User: The target is a cupin domain-containing protein from an unclassified Microcoleus, possibly just one domain of it: MTIVRGNNADKFEVPGVIVTKIAAPSTGASEVLMFHAELEPGALNPTHVHDHEEIVYCMAGTMKGTIGDREVELQAGDTMIVPPHVYHNLVNHGEEQLEVICAMPAGTQNWDDQNQRMSPPPWTL
The starting design is an 84-residue minibinder: PPRWEAEAVRRFRDGDADVVVVRLTAPRTGKSWLIWSITRDGRERLALSDSSDPDDRDAPLYMFSAPRAALAAVNAELARVLGR

Co-folded model of the target and the binder:
């Protein structure tokens, strides 16, 4: 049993986005990973796909995206459930910070929109 | 006014891919990242390097989110370097 204290959580800064590792293999979670992302206005998570289900909970702000052929829009409190092998993207189309919490199986792999395998980001390891 | 800045810092062939490494710098903080543009068979993809060293060709490359203005800066610099 492991407690991860939020004020000691690893943070990662990429362009226009701050990601907080909530739970991952490096923190003692063996089956499920979880992270929080703060996206500034206009930030785009480009189209990609995973080999496992992803849950994206919109915690604050609004976002638009595509899941397969469907266009979606989420506001705070909404959840997006992305099946494995389904291309998806999202954008903070609003004028306020977007915050999401994401969860997926530990060890989930990802591929870009040209079907190239990408390294797992450090907040999932 | 401060804006995202992008500068190509390396270019090389990796097999059949043409790689341009772009340093992307944030307007307010001055923090920077290395973005790899990898073109194979006329298809371009962008990836974020896990390394701040433009000569580290073995660092993991991962997909990343970024503001449209940051991507626009990267794409403008790529257009300049690649003659597009």
Where do they meet?

Advisor: The site spans three stretches of the target: E13 to G16, E40 to H48, and D112 to W123. The binder's W4, L24, K31, W33 and L48 gather around the first. A binder loop, L61 to P67, runs across all three and leads into a helix at R68, while the binder's R45 forms a salt bridge with target D112.

Every structure and binding outcome here is computed, with nothing measured. Each mutation is made on the incumbent, the best design so far, and is carried forward only if it scores above it.

User: What does E44→M do to the binder?

Advisor: It scores level with the starting design, which remains the incumbent. This strand position hydrogen-bonds to target Q114 through its backbone, which methionine does just as glutamate does. The binder's R43 also comes to rest against Q114, with no evident benefit.

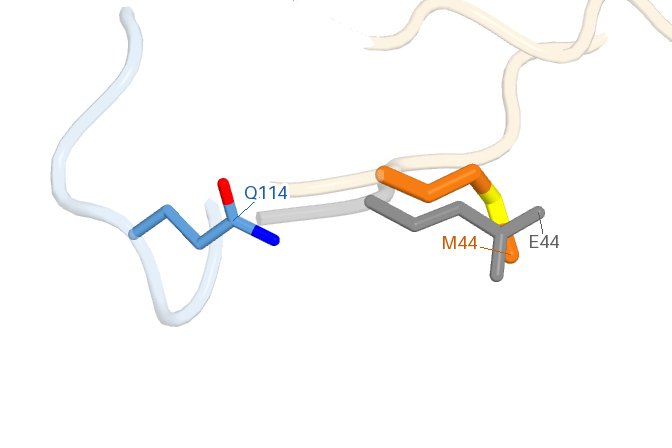
E44→M near Q114, with the old side chain in gray, the new one in orange and target residues in blue. In every panel, a dashed line is a polar contact in that particular model; the text goes by what most predictions agree on, which may be fewer bonds.

User: What about R68→L?

Advisor: This design is predicted to bind more tightly and becomes the incumbent. At the start of the binder's helix, arginine offers only a backbone hydrogen bond to target G42. Leucine keeps that bond and also lies against target L44. Pairing the two leucines probably buries hydrophobic surface that the charged arginine leaves unused.

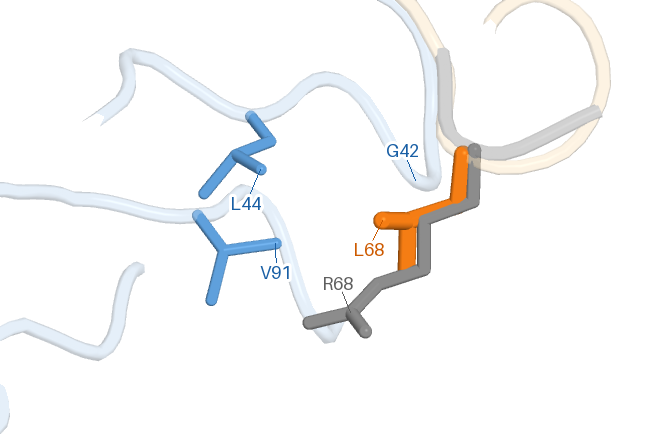
R68→L with target residues G42, L44 and V91.

User: And A66→M?

Advisor: The modelled interaction gets weaker. This loop alanine forms a backbone-to-backbone hydrogen bond with target L44. Methionine preserves the bond and adds contact with target P15, so no lost contact explains the drop. A long side chain may be awkward where the two backbones run so close.

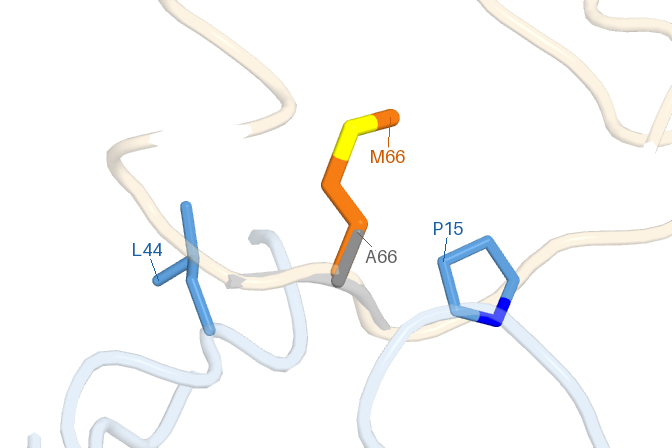
A66→M with target residues P15 and L44.

User: How does L24→Y fare?

Advisor: It scores far below the incumbent. From the binder's second strand, tyrosine touches target P15 as leucine does, but its surroundings change. The binder's L48 gains contact with P15, while W4 loses it and S65 loses a hydrogen bond to target N45. The larger, more polar ring plausibly disturbs the close fit around the proline.

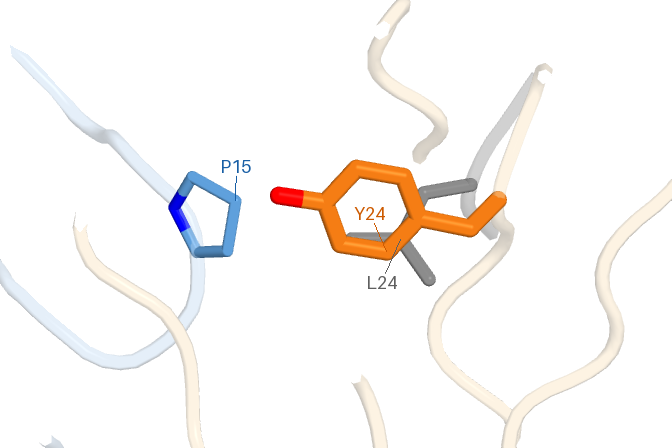
L24→Y beside target P15.

User: What happens with A66→F?

Advisor: The mutation is predicted to diminish binding. The backbone bond to target L44 survives, the ring adds contacts with target L44 and P46, and the binder's F64 settles against target P15. As with methionine, extra contact brings no gain, suggesting that this position has little tolerance for bulk.

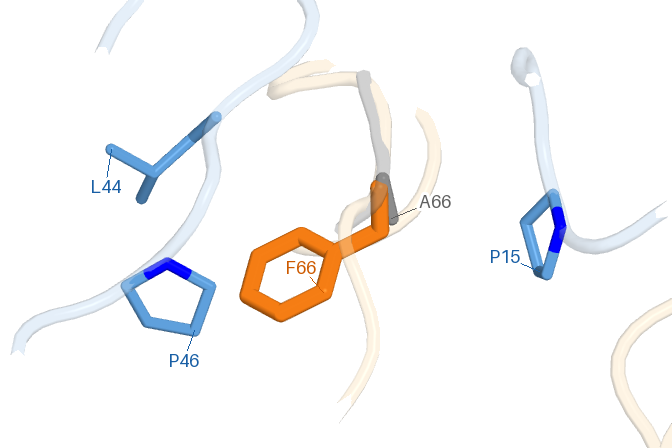
A66→F with target residues P15, L44 and P46.

User: What is the effect of R40→N?

Advisor: Predicted binding is essentially unchanged. The arginine, on the binder's third strand, only grazes target Q116, and asparagine makes no consistent contact with the target. So marginal a contact seems to cost little when it goes.

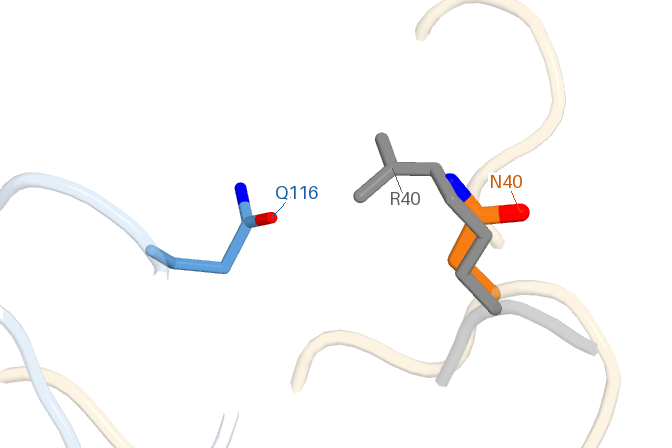
R40→N near target Q116.

User: And P60→D?

Advisor: It is predicted to boost binding, so it joins R68→L in the incumbent. The loop proline hardly reaches target S119, whereas aspartate sits against it. The binder's L48 also gains contact with target P15, and M63 with target N45, although L61 gives up one of its hydrogen bonds to S119. A small polar side chain may suit the serine, or removing the proline's rigid ring may let the loop settle differently.

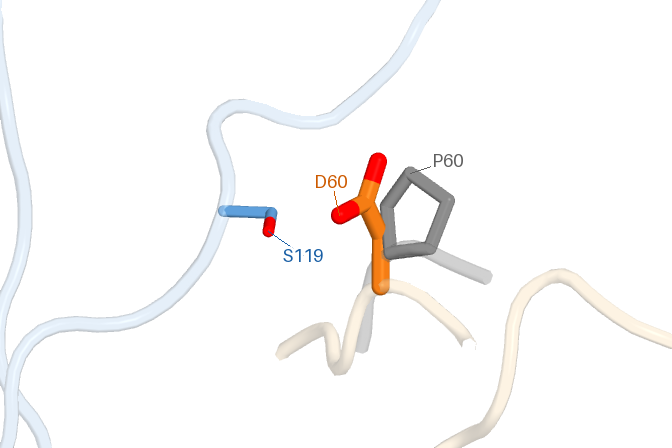
P60→D beside target S119.

User: What does A66→M do with D60 in place?

Advisor: Here the design is predicted to bind much more weakly. Methionine again keeps the backbone bond to target L44 and touches target P15. The binder's L61 regains its bond to S119, but R43 loses contact with target Q114, and M63 with target N45. These scattered changes suggest that accommodating a large side chain at 66 shifts other parts of the interface.

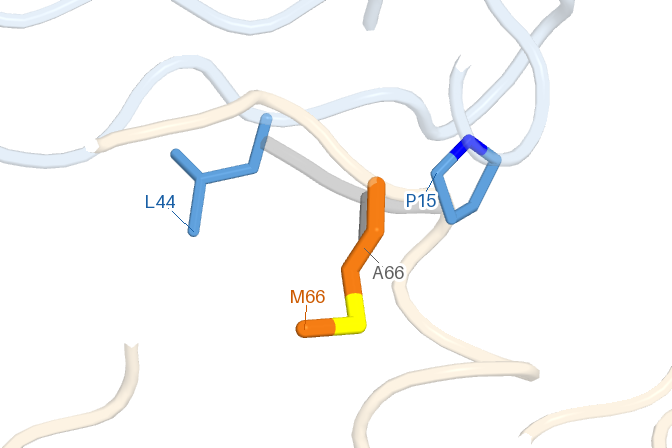
A66→M with target residues P15 and L44.

User: What about M63→Q?

Advisor: This design scores below the incumbent. The loop methionine nestles among target N45, P46, H48 and M118. Glutamine keeps all but N45 and adds hydrogen bonds to H48 and the backbone of P46. A polar amide must shed water to enter such a pocket, and the new bonds may not repay that cost.

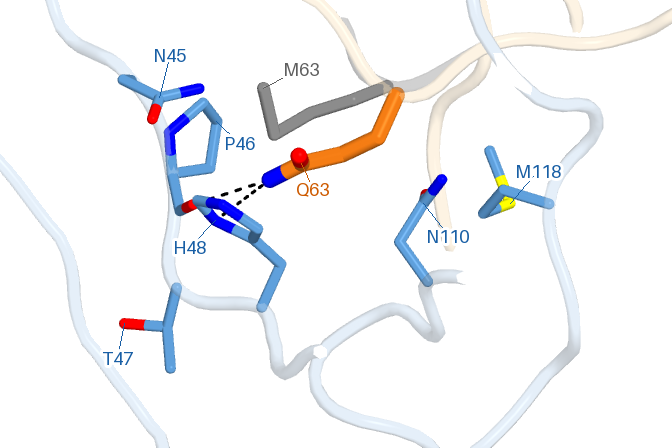
M63→Q with target residues N45, P46, T47, H48, N110 and M118.

User: How does P67→E turn out?

Advisor: It scores far below the incumbent, and the prediction cannot place the binder reliably. Proline, just before the binder's helix, lies against target P15, G16 and E40. Glutamate would remove a backbone constraint between the hydrogen-bonding residues 66 and 68, and could bring a negative charge near E40. Either might matter, but its contacts are unknown.

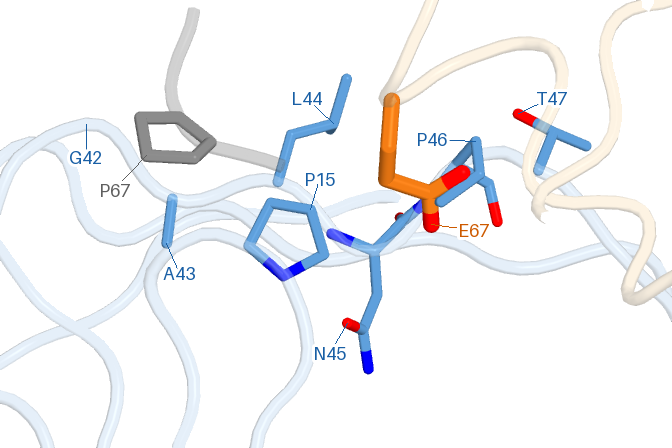
P67→E laid onto the incumbent's pose, with target P15 and G42 through T47.

User: And L71→A?

Advisor: Binding is predicted to be weaker. This helix leucine only brushes target L44, and alanine has no lasting target contact. That small loss hardly explains the result. Leucine may also support the binder's own structure near the interface.

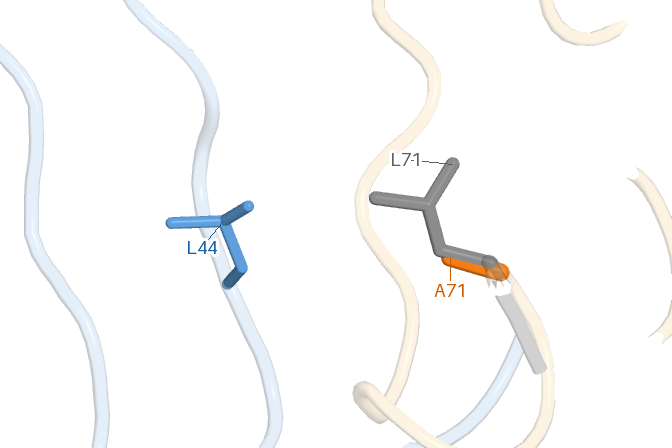
L71→A near target L44.

User: What comes of W33→R?

Advisor: The modelled interaction gets much weaker. From the binder's third strand, tryptophan covers target E13, V14 and P15 and hydrogen-bonds to the backbone of E13. Arginine retains only the hydrogen bond, and the binder's K31 loses its contact with E13 too. The broad aromatic face appears to be what counts, and a positive charge near the glutamate does not make up for it.

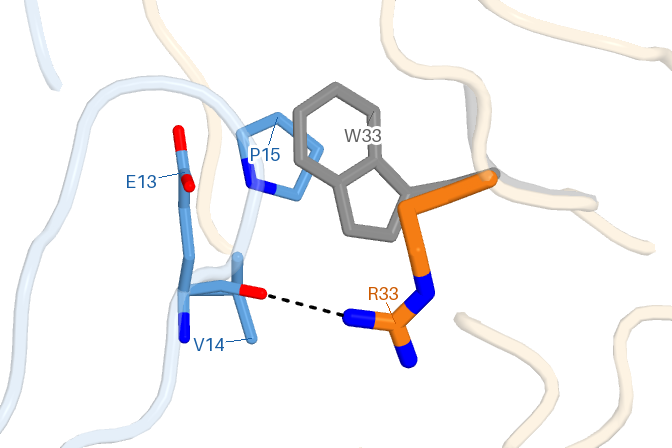
W33→R with target residues E13, V14 and P15.

User: What does F64→P do?

Advisor: The modelled interaction gets stronger, and the incumbent now carries this mutation too. Despite its size, the loop phenylalanine only skims target P15, L44 and P46. Proline fits against P46, the binder's A66 gains contact with P15, and M63 trades target N45 for D112. Proline's compact ring may both fit the surface and hold the loop in a favorable shape.

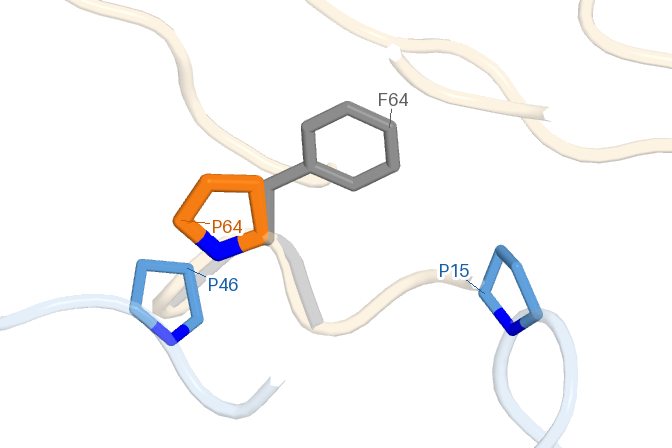
F64→P with target residues P15 and P46.

User: What about R43→L?

Advisor: It scores about the same as the incumbent, so arginine stays. That arginine, on the binder's fourth strand, hydrogen-bonds to target Q114, which leucine scarcely reaches. The bond seems to be worth little, perhaps because water can satisfy both partners equally well.

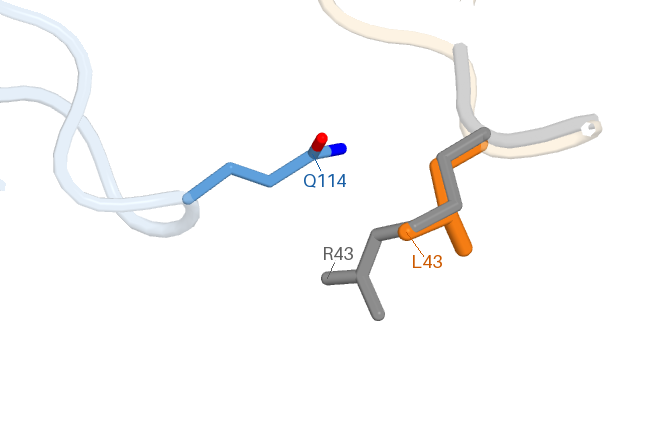
R43→L beside target Q114.

User: And D60→L?

Advisor: Leucine is predicted to diminish binding. Aspartate rests against target S119, but leucine makes only glancing contact, as proline does. Since leucine also frees the backbone of proline's ring, flexibility alone seems an unlikely explanation for aspartate's advantage. Its small, polar side chain probably matters.

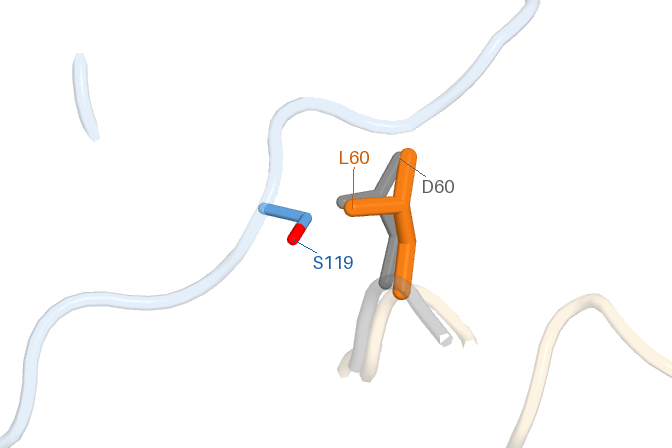
D60→L beside target S119.

User: How does M63→Q fare alongside P64?

Advisor: It is again predicted to bind more weakly. In this incumbent, methionine touches target P46, H48, D112 and M118. Glutamine keeps H48 and D112 but loses the nonpolar P46 and M118, and this time it forms no hydrogen bonds to the target. Both glutamine designs point to a preference for a hydrophobic side chain.

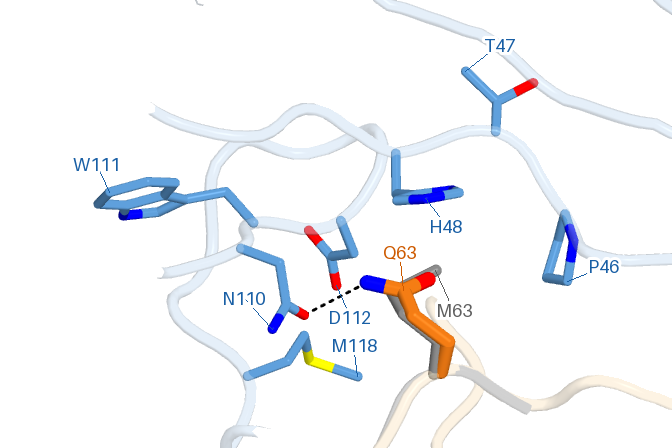
M63→Q with target residues P46, T47, H48, N110, W111, D112 and M118.

User: And M63→L?

Advisor: The modelled interaction holds steady, and methionine stays. Leucine keeps target H48, D112 and M118 while exchanging P46 for N110. The pocket apparently accepts another hydrophobic side chain of similar size, even with somewhat different contacts.

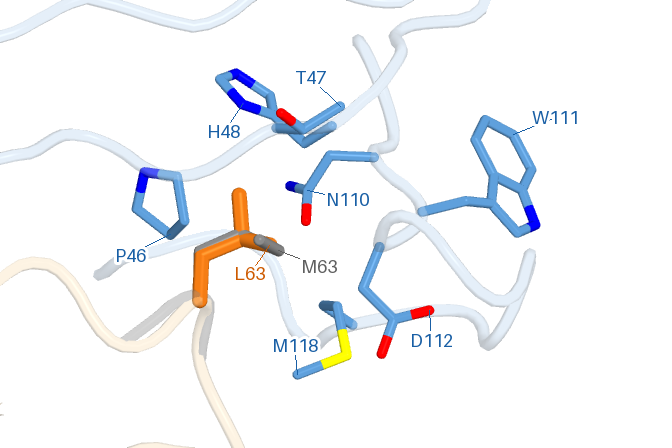
M63→L with target residues P46, T47, H48, N110, W111, D112 and M118.

User: Which design is best overall?

Advisor: The one carrying P60→D/F64→P/R68→L, which scores far above the starting design and has a confidently predicted interface.
Its sequence is: PPRWEAEAVRRFRDGDADVVVVRLTAPRTGKSWLIWSITRDGRERLALSDSSDPDDRDADLYMPSAPLAALAAVNAELARVLGR

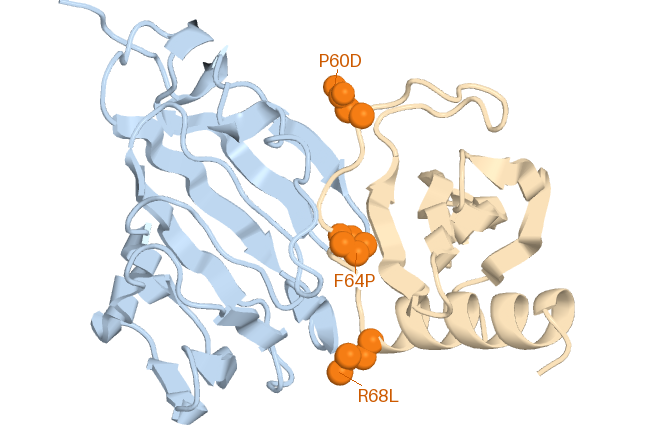
The final complex, with the target in pale blue, the binder in pale orange and side chains that differ from the start as orange spheres.

User: So what does this target want from a binder?

Advisor: The predictions favor a closely fitted hydrophobic cluster around target P15. The binder's W33 supplies an aromatic face across target E13 to P15, with W4, L24 and L48 also meeting the proline. Arginine at 33 and tyrosine at 24 both carry large predicted penalties.

They also favor a well-shaped loop whose backbone hydrogen-bonds to the target, from binder 61 to S119, 66 to L44 and 68 to G42. Along it, the preferred side chains are aspartate at 60 beside target S119, methionine or leucine at 63 against target H48 and M118, prolines at 64 and 67, and a small alanine at 66. In the helix, leucine at 68 covers target L44, and leucine at 71 is worth keeping.

The binder's side chains at 40, 43 and 44 seem tolerant of change, while R45's salt bridge to target D112 is present but untested. The predictions argue against leucine at 60, glutamine at 63, bulk at 66 and glutamate at 67, and at 63 and 66 the penalty appears even when the mutation adds hydrogen bonds or contacts.